Interviewer: The target is a helix-turn-helix domain-containing protein from Bacillaceae: MKHQIEEFELESRIGEWLEKSGYRKDYVAKRLGVGIRQLNKYINGDSFPSVPRLFMMAELFGCTADDLYRKKAPKP

The starting antibody Fv, numbered sequentially along each chain, is: VH: EVQLQESGPSLVKPSQTLSLTCSVTGDSVTRGAWNWIRKFPGNKLEYMGYIIGKGNTYYNPSLESRISITRDTSKNQYYLQLNSVTTEDTATYFCARLRPSTDEFYWGQGTTLTVSS VL: QAVVTQESALTTSPGETVTLTCRSSTGAVTTSNYANWVQEKPDHLFTGLIGGTSYRVPGVPARFSGSLIGDKAALTITGAQTEDEAIYFCALRYKIHWVFGGGTKLTVL

Predicted starting complex, target first:
Amino acid sequence: MKHQIEEFELESRIGEWLEKSGYRKDYVAKRLGVGIRQLNKYINGDSFPSVPRLFMMAELFGCTADDLYRKKAPKP
Amino acid sequence: EVQLQESGPSLVKPSQTLSLTCSVTGDSVTRGAWNWIRKFPGNKLEYMGYIIGKGNTYYNPSLESRISITRDTSKNQYYLQLNSVTTEDTATYFCARLRPSTDEFYWGQGTTLTVSS
Amino acid sequence: QAVVTQESALTTSPGETVTLTCRSSTGAVTTSNYANWVQEKPDHLFTGLIGGTSYRVPGVPARFSGSLIGDKAALTITGAQTEDEAIYFCALRYKIHWVFGGGTKLTVL
């Protein structure tokens, strides 16, 4: 189970929505209760927010969780 | 399914302000990004900008001095305003939304607006 | 600002495979450009075909596929049909902005 979750390919769109929102990274990090390094990891796809933080981001940016992550389609 | 319907005048005189409405059903304008795109005669498409549900906007730099995009969350509508129009603004105007599952634009039917004396 | 370039016209025959391309002036097209393909038929009938480089819109015939070929985004129609005669636009995303190509008129004879 743990191995399958780590191989689950998700595309992070948090960076896109951060830019669309016009908010500064330090403001968003503070609102989420994380450091800027951790927020950068969410943006880069190097780690995932907790479910509560995911929904906090969606509310803060004015979007949905589906806007913040997308499962990558199989390559042709 | 999200549906987008453009409405507004079909004719505007030069120097006036163009105003268009996009009525949204099947989703809330309070969430996501809501776009305007126009198609000129001769197959040229131009991305004009967006508004997100929280009210932040992005405008194409070529239009930034003249464009305004707003929304009314109670009516579930968003709007395009373009000031000081010229005949070069004659186009078919589309509202559009990216579909999260495919990342393709979901297009309205388009409304043709002519700028003429 | 970036320029997106498409073939102005292509001609094919029913049953043939045809590939339309979409080039960026800023460099190689990648999945970060979220290539979009849209079909236009008469009276401004816009139908989305492909988004995010390769994601076929539900209901779009399987003969339409999107990919990256070399430095370009590509739309391939495998076994073209006469009803595929249309203008095809691509769009590429640059951060939060979109740039459209000039469209390819596909003729099926």

Designer: Every structure and outcome here is predicted, not measured.

Interviewer: What happens with VH D103E and VL Y55N?

Designer: That variant ranks far lower than the start. VH Asp103 originally forms salt bridges with target Arg13 and Arg70, while VL Tyr55 rests against target Arg70, Lys72 and Ala73. Lengthening the acid or losing the ring could disturb this, but the variant has no reliable placement to inspect.

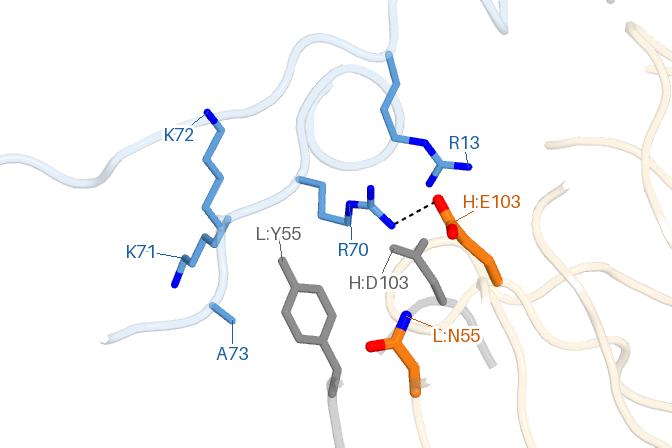
VH D103E and VL Y55N near target Arg13, Arg70 and Ala73, with old side chains gray, new ones orange and target residues blue. These views use one predicted model apiece and draw its polar contacts as dashes; the text counts only contacts that most of the models share.

Interviewer: And VH P100M with VL I96P and H97N?

Designer: It ranks higher and becomes the current lead. VH Pro100 only grazed the target; methionine lies against target Arg13, Glu16, Trp17 and Lys20, and its backbone hydrogen-bonds to Arg13. VL Pro96 gives up isoleucine's contact with target Glu19, and VL position 97 makes no lasting contact either way. The flexible, nonpolar methionine plausibly helps, though it isn't tested alone.

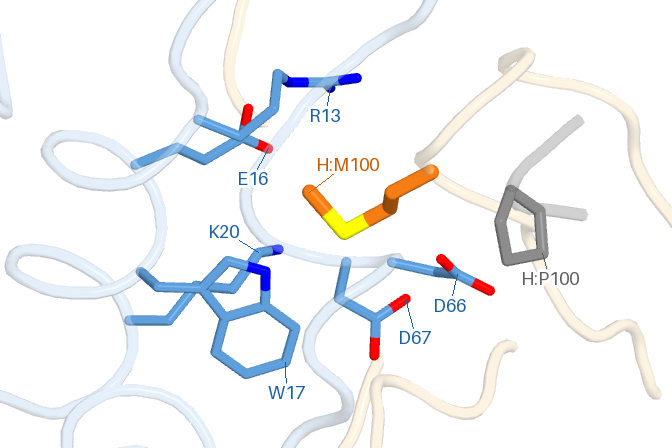
VH P100M beside target Arg13, Glu16, Trp17 and Lys20.

Interviewer: How about VH G53A and N56Y?

Designer: They rank far worse than the current lead, with no dependable binding geometry. In CDR-H2, VH Gly53 sits by target Gly62, and VH Asn56 hydrogen-bonds to the backbone of target Ser21. Both replacements add bulk, perhaps too much.

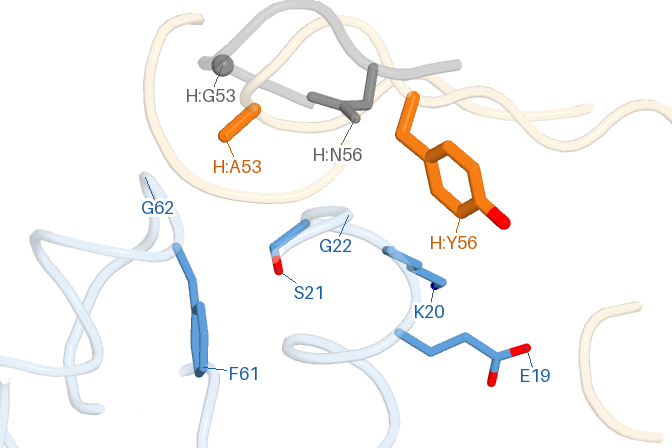
VH N56Y and G53A near target Ser21 and Gly62.

Interviewer: What about VH G53S and D103E with VL Y34R?

Designer: The combination is predicted to diminish binding greatly, and its placement is uncertain. VL Tyr34 normally hydrogen-bonds to target Glu11 and leans on target Arg13 and Arg70, which might repel another arginine. The VH mutations also alter the glycine and the bridging aspartate, so the cause is unresolved.

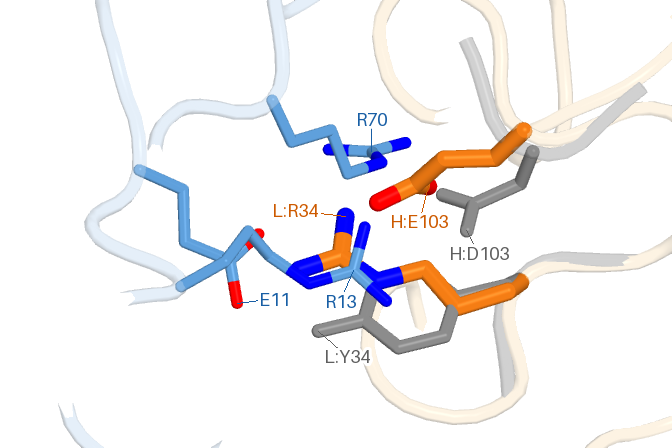
VL Y34R and VH D103E, overlaid on the earlier pose, near target Glu11, Arg13 and Arg70.

Interviewer: And VH G32A with Y50R?

Designer: This pair ranks far lower, without a trustworthy pose. In the current lead, VH Gly32 shares a backbone hydrogen bond with target Gly62, and VH Tyr50 lies against target Lys20. Alanine may crowd the former, and arginine would bring like charge toward the lysine.

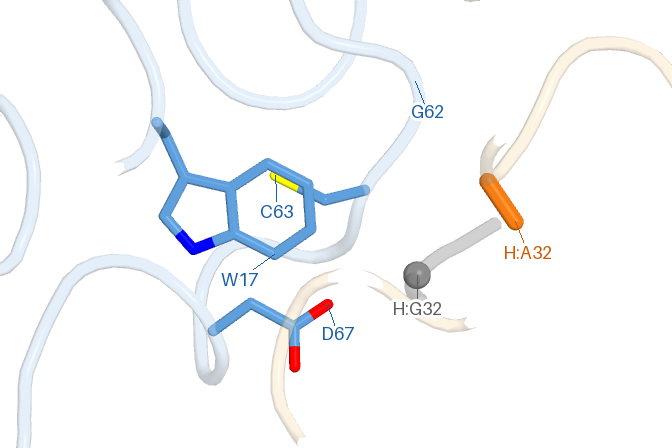
VH G32A near target Trp17, Gly62, Cys63 and Asp67.

Interviewer: How do VH T102D and VL G52E fare?

Designer: They rank far worse, and no convincing complex emerges. VH Thr102 only brushed target Lys71, while the VL Gly52 backbone hydrogen-bonded to target Arg70. Acids look complementary to those basic residues, but glutamate may not fit where glycine sat.

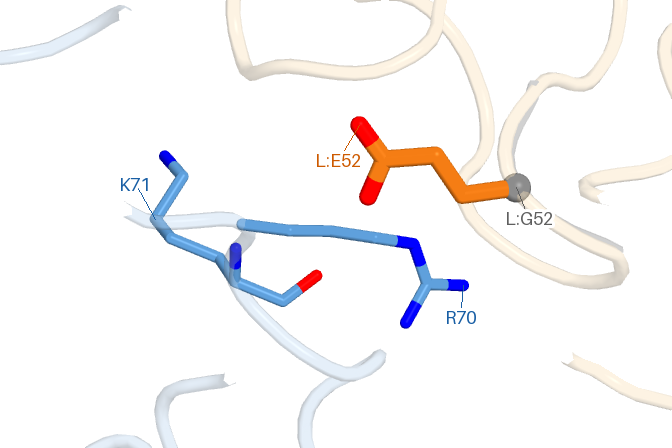
VL G52E, overlaid on the earlier pose, near target Arg70 and Lys71.

Interviewer: What does VH S101V do alone?

Designer: It ranks lower. Valine keeps serine's contact with target Asp66 and its backbone hydrogen bond to target Lys71. Elsewhere, VH Met100 trades target Lys20 for Asp67, VL Tyr34 loses packing on target Glu11, and VL Tyr55 gains hydrogen bonds. These mixed shifts don't clearly explain the drop.

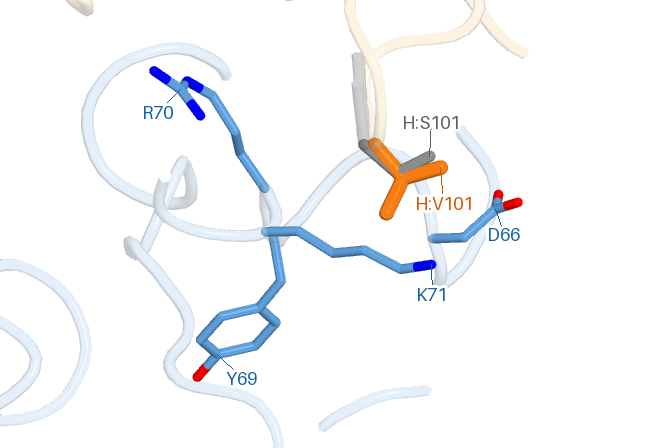
VH S101V beside target Asp66 and Lys71.

Interviewer: And VH K54I?

Designer: That mutation is predicted to boost binding and is carried forward. Lysine lay against target Phe61 and Gly62; isoleucine nestles against target Ser21, Tyr23 and Phe61. A branched hydrocarbon probably suits this aromatic patch better than a charged chain. Nearby, VH Gly53 gains a backbone hydrogen bond with target Gly62, and VH Asn56 gains one to the backbone of target Lys20.

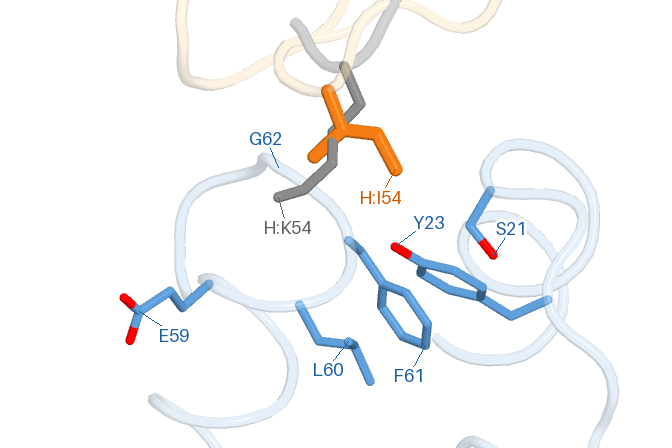
VH K54I beside target Ser21, Tyr23 and Phe61.

Interviewer: What comes of VH A33E with R99Y?

Designer: The variant ranks better, making it the current lead. VH Ala33 scarcely reached target Trp17, whereas glutamate forms a salt bridge with target Lys20. VH Arg99 had no stable contact, and tyrosine merely skims target Asp67. The new charge pair is the likelier explanation, although the mutations aren't separated.

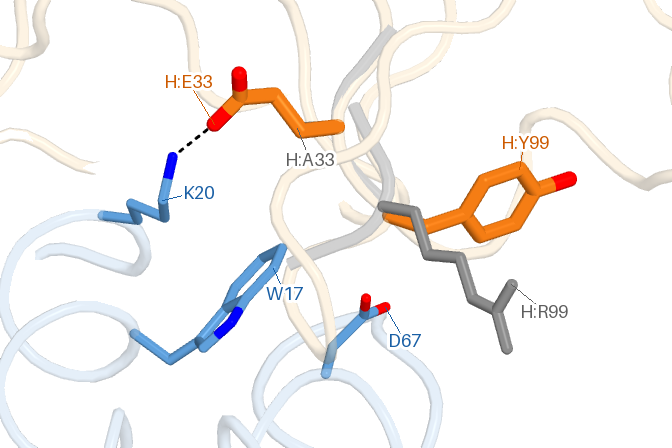
VH A33E and R99Y near target Trp17, Lys20 and Asp67.

Interviewer: And VH E33W with Y50H?

Designer: Together they rank far lower, with no reliable pose. Both alter partners of target Lys20: VH Glu33 supplies its salt bridge, and VH Tyr50 now hydrogen-bonds to it as well as packing against it. Tryptophan lacks the charge, and histidine may fall short.

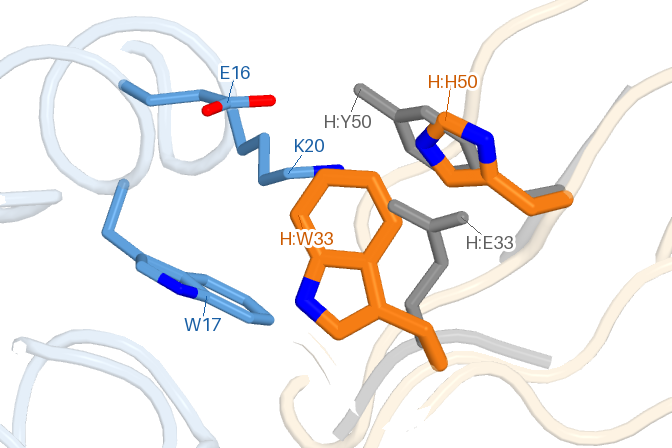
VH E33W and Y50H, overlaid on the earlier pose, near target Glu16, Trp17 and Lys20.

Interviewer: What about VH Y50N and Y99W?

Designer: These are predicted to diminish binding. VH Asn50 hardly reaches target Lys20, losing tyrosine's hydrogen bond and packing. VH Trp99, like the tyrosine it replaces, only grazes target Asp67. That points tentatively to the lost ring at VH position 50.

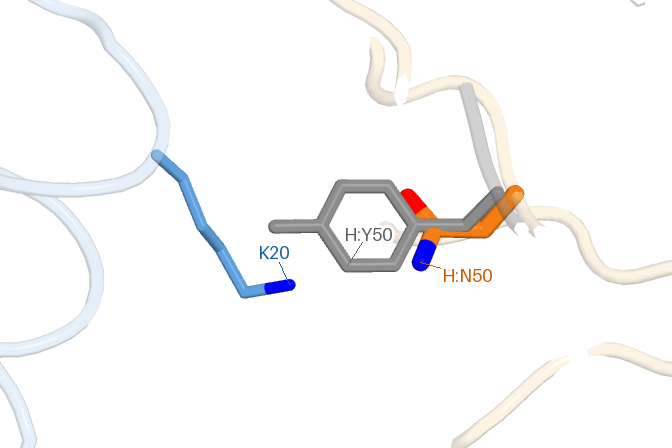
VH Y50N beside target Lys20.

Interviewer: How about VH G32S, G53P and N56R?

Designer: The trio ranks far worse. VH Ser32 keeps the backbone bond to target Gly62 and adds a hydrogen bond to target Asp67. But VH Pro53, which has no backbone NH, loses glycine's bond to Gly62, and VH Arg56 loses the one to target Lys20. VH Ile54 also comes away from target Phe61 and Gly62, suggesting that CDR-H2 fits less snugly.

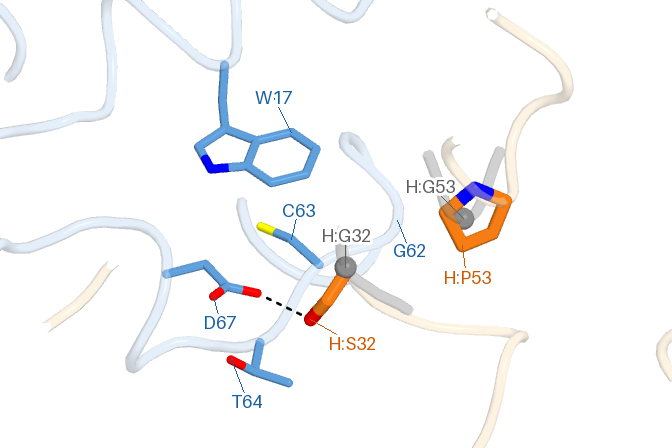
VH G32S and G53P near target Gly62 and Asp67.

Interviewer: And VH I52L and D103K with VL Y34S?

Designer: This variant ranks far lower and cannot be placed with confidence. Leucine reshapes a side chain that rested on target Trp17 and Lys20. Lysine reverses the charge facing target Arg13 and Arg70, and serine removes the ring beside them. Repulsion is plausible, but any of these could contribute.

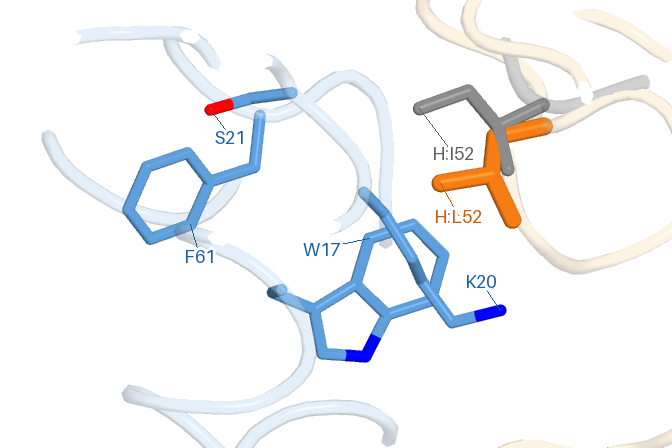
VH I52L, overlaid on the earlier pose, near target Trp17 and Lys20.

Interviewer: What happens with VH S101W and VL Y34Q?

Designer: They rank worse. VH Trp101 retains serine's contacts and spreads across target Phe8, Leu10, Tyr69 and Arg70. VL Gln34, however, loses tyrosine's hold on target Glu11 and Arg70 and only brushes Arg13. That loss may outweigh the added surface, or tryptophan itself may be unfavorable, as valine was.

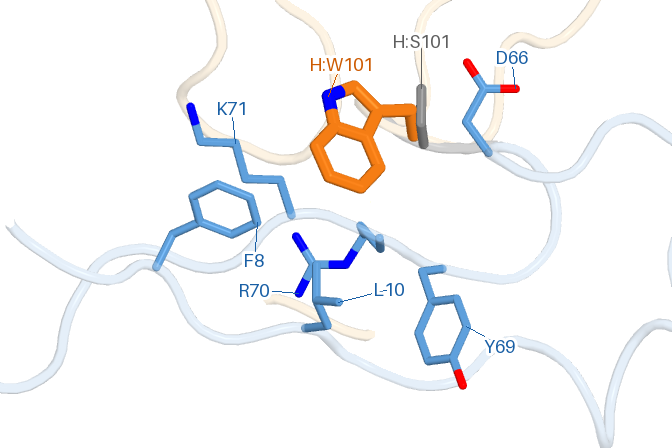
VH S101W among target Phe8, Leu10, Asp66, Tyr69, Arg70 and Lys71.

Interviewer: And VH N56Y and S101E with VL Y55D?

Designer: Predicted binding is greatly diminished. VL Asp55 gains a salt bridge with target Arg70, where tyrosine no longer made a lasting contact. Yet VH Tyr56 loses asparagine's hydrogen bonds to target Lys20 and Ser21. VH Glu101 puts negative charge beside target Asp66 and loses the backbone bond to target Lys71, while the bridge from VH Arg97 to target Asp67 disappears. One new charge pair apparently cannot compensate.

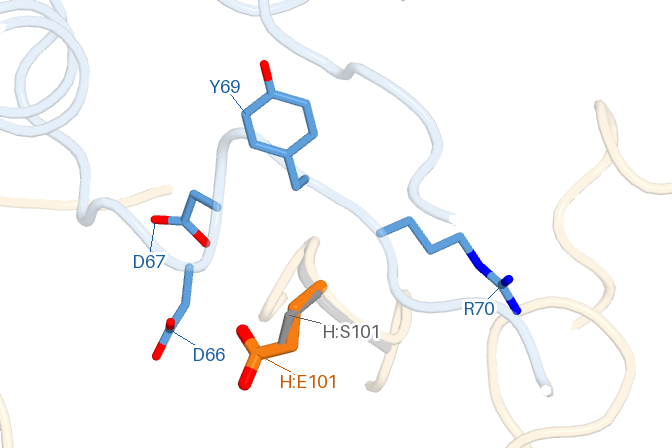
VH S101E near target Asp66 and Asp67.

Interviewer: Which design comes out best?

Designer: The one carrying VH A33E, K54I, R99Y and P100M with VL I96P and H97N. It ranks far higher than the start, and its interface is confidently predicted.

Its sequence is: VH: EVQLQESGPSLVKPSQTLSLTCSVTGDSVTRGEWNWIRKFPGNKLEYMGYIIGIGNTYYNPSLESRISITRDTSKNQYYLQLNSVTTEDTATYFCARLYMSTDEFYWGQGTTLTVSS VL: QAVVTQESALTTSPGETVTLTCRSSTGAVTTSNYANWVQEKPDHLFTGLIGGTSYRVPGVPARFSGSLIGDKAALTITGAQTEDEAIYFCALRYKPNWVFGGGTKLTVL

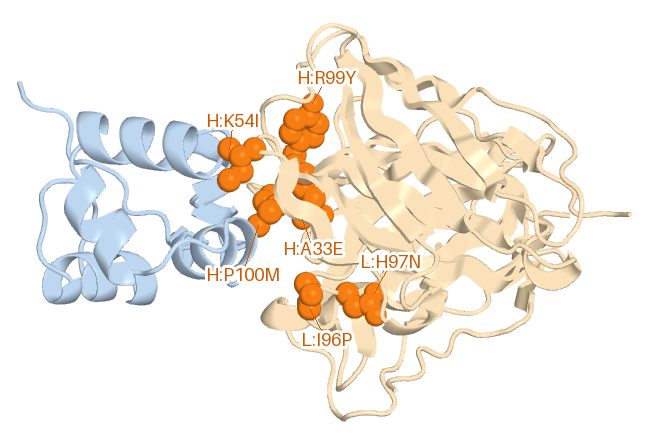
The whole final complex, with the target pale blue, the binder pale orange and side chains that differ from the start as orange spheres.

Interviewer: What does this target want from a binder?

Designer: The predictions favor matched charges: VH Glu33 for target Lys20, VH Arg97 for target Asp67, and VH Asp103 for target Arg13 and Arg70. They favor nonpolar side chains at VH Ile52 and Met100, against target Trp17 and Lys20, and at VH Ile54, against target Tyr23 and Phe61. Tyrosines at VH 50 and VL 34 combine packing with hydrogen bonds to target Lys20 and Glu11, respectively.

Small residues support the backbone hydrogen bonds: VH Gly32 and Gly53 to target Gly62, VH Asn56 to target Lys20 and Ser21, and VH Ser101 to target Lys71. Most of these preferences are inferred from combined mutations, but the predictions argue against enlarging those small residues, replacing the two tyrosines, or placing like charges beside target Lys20, Arg13, Arg70 or Asp66.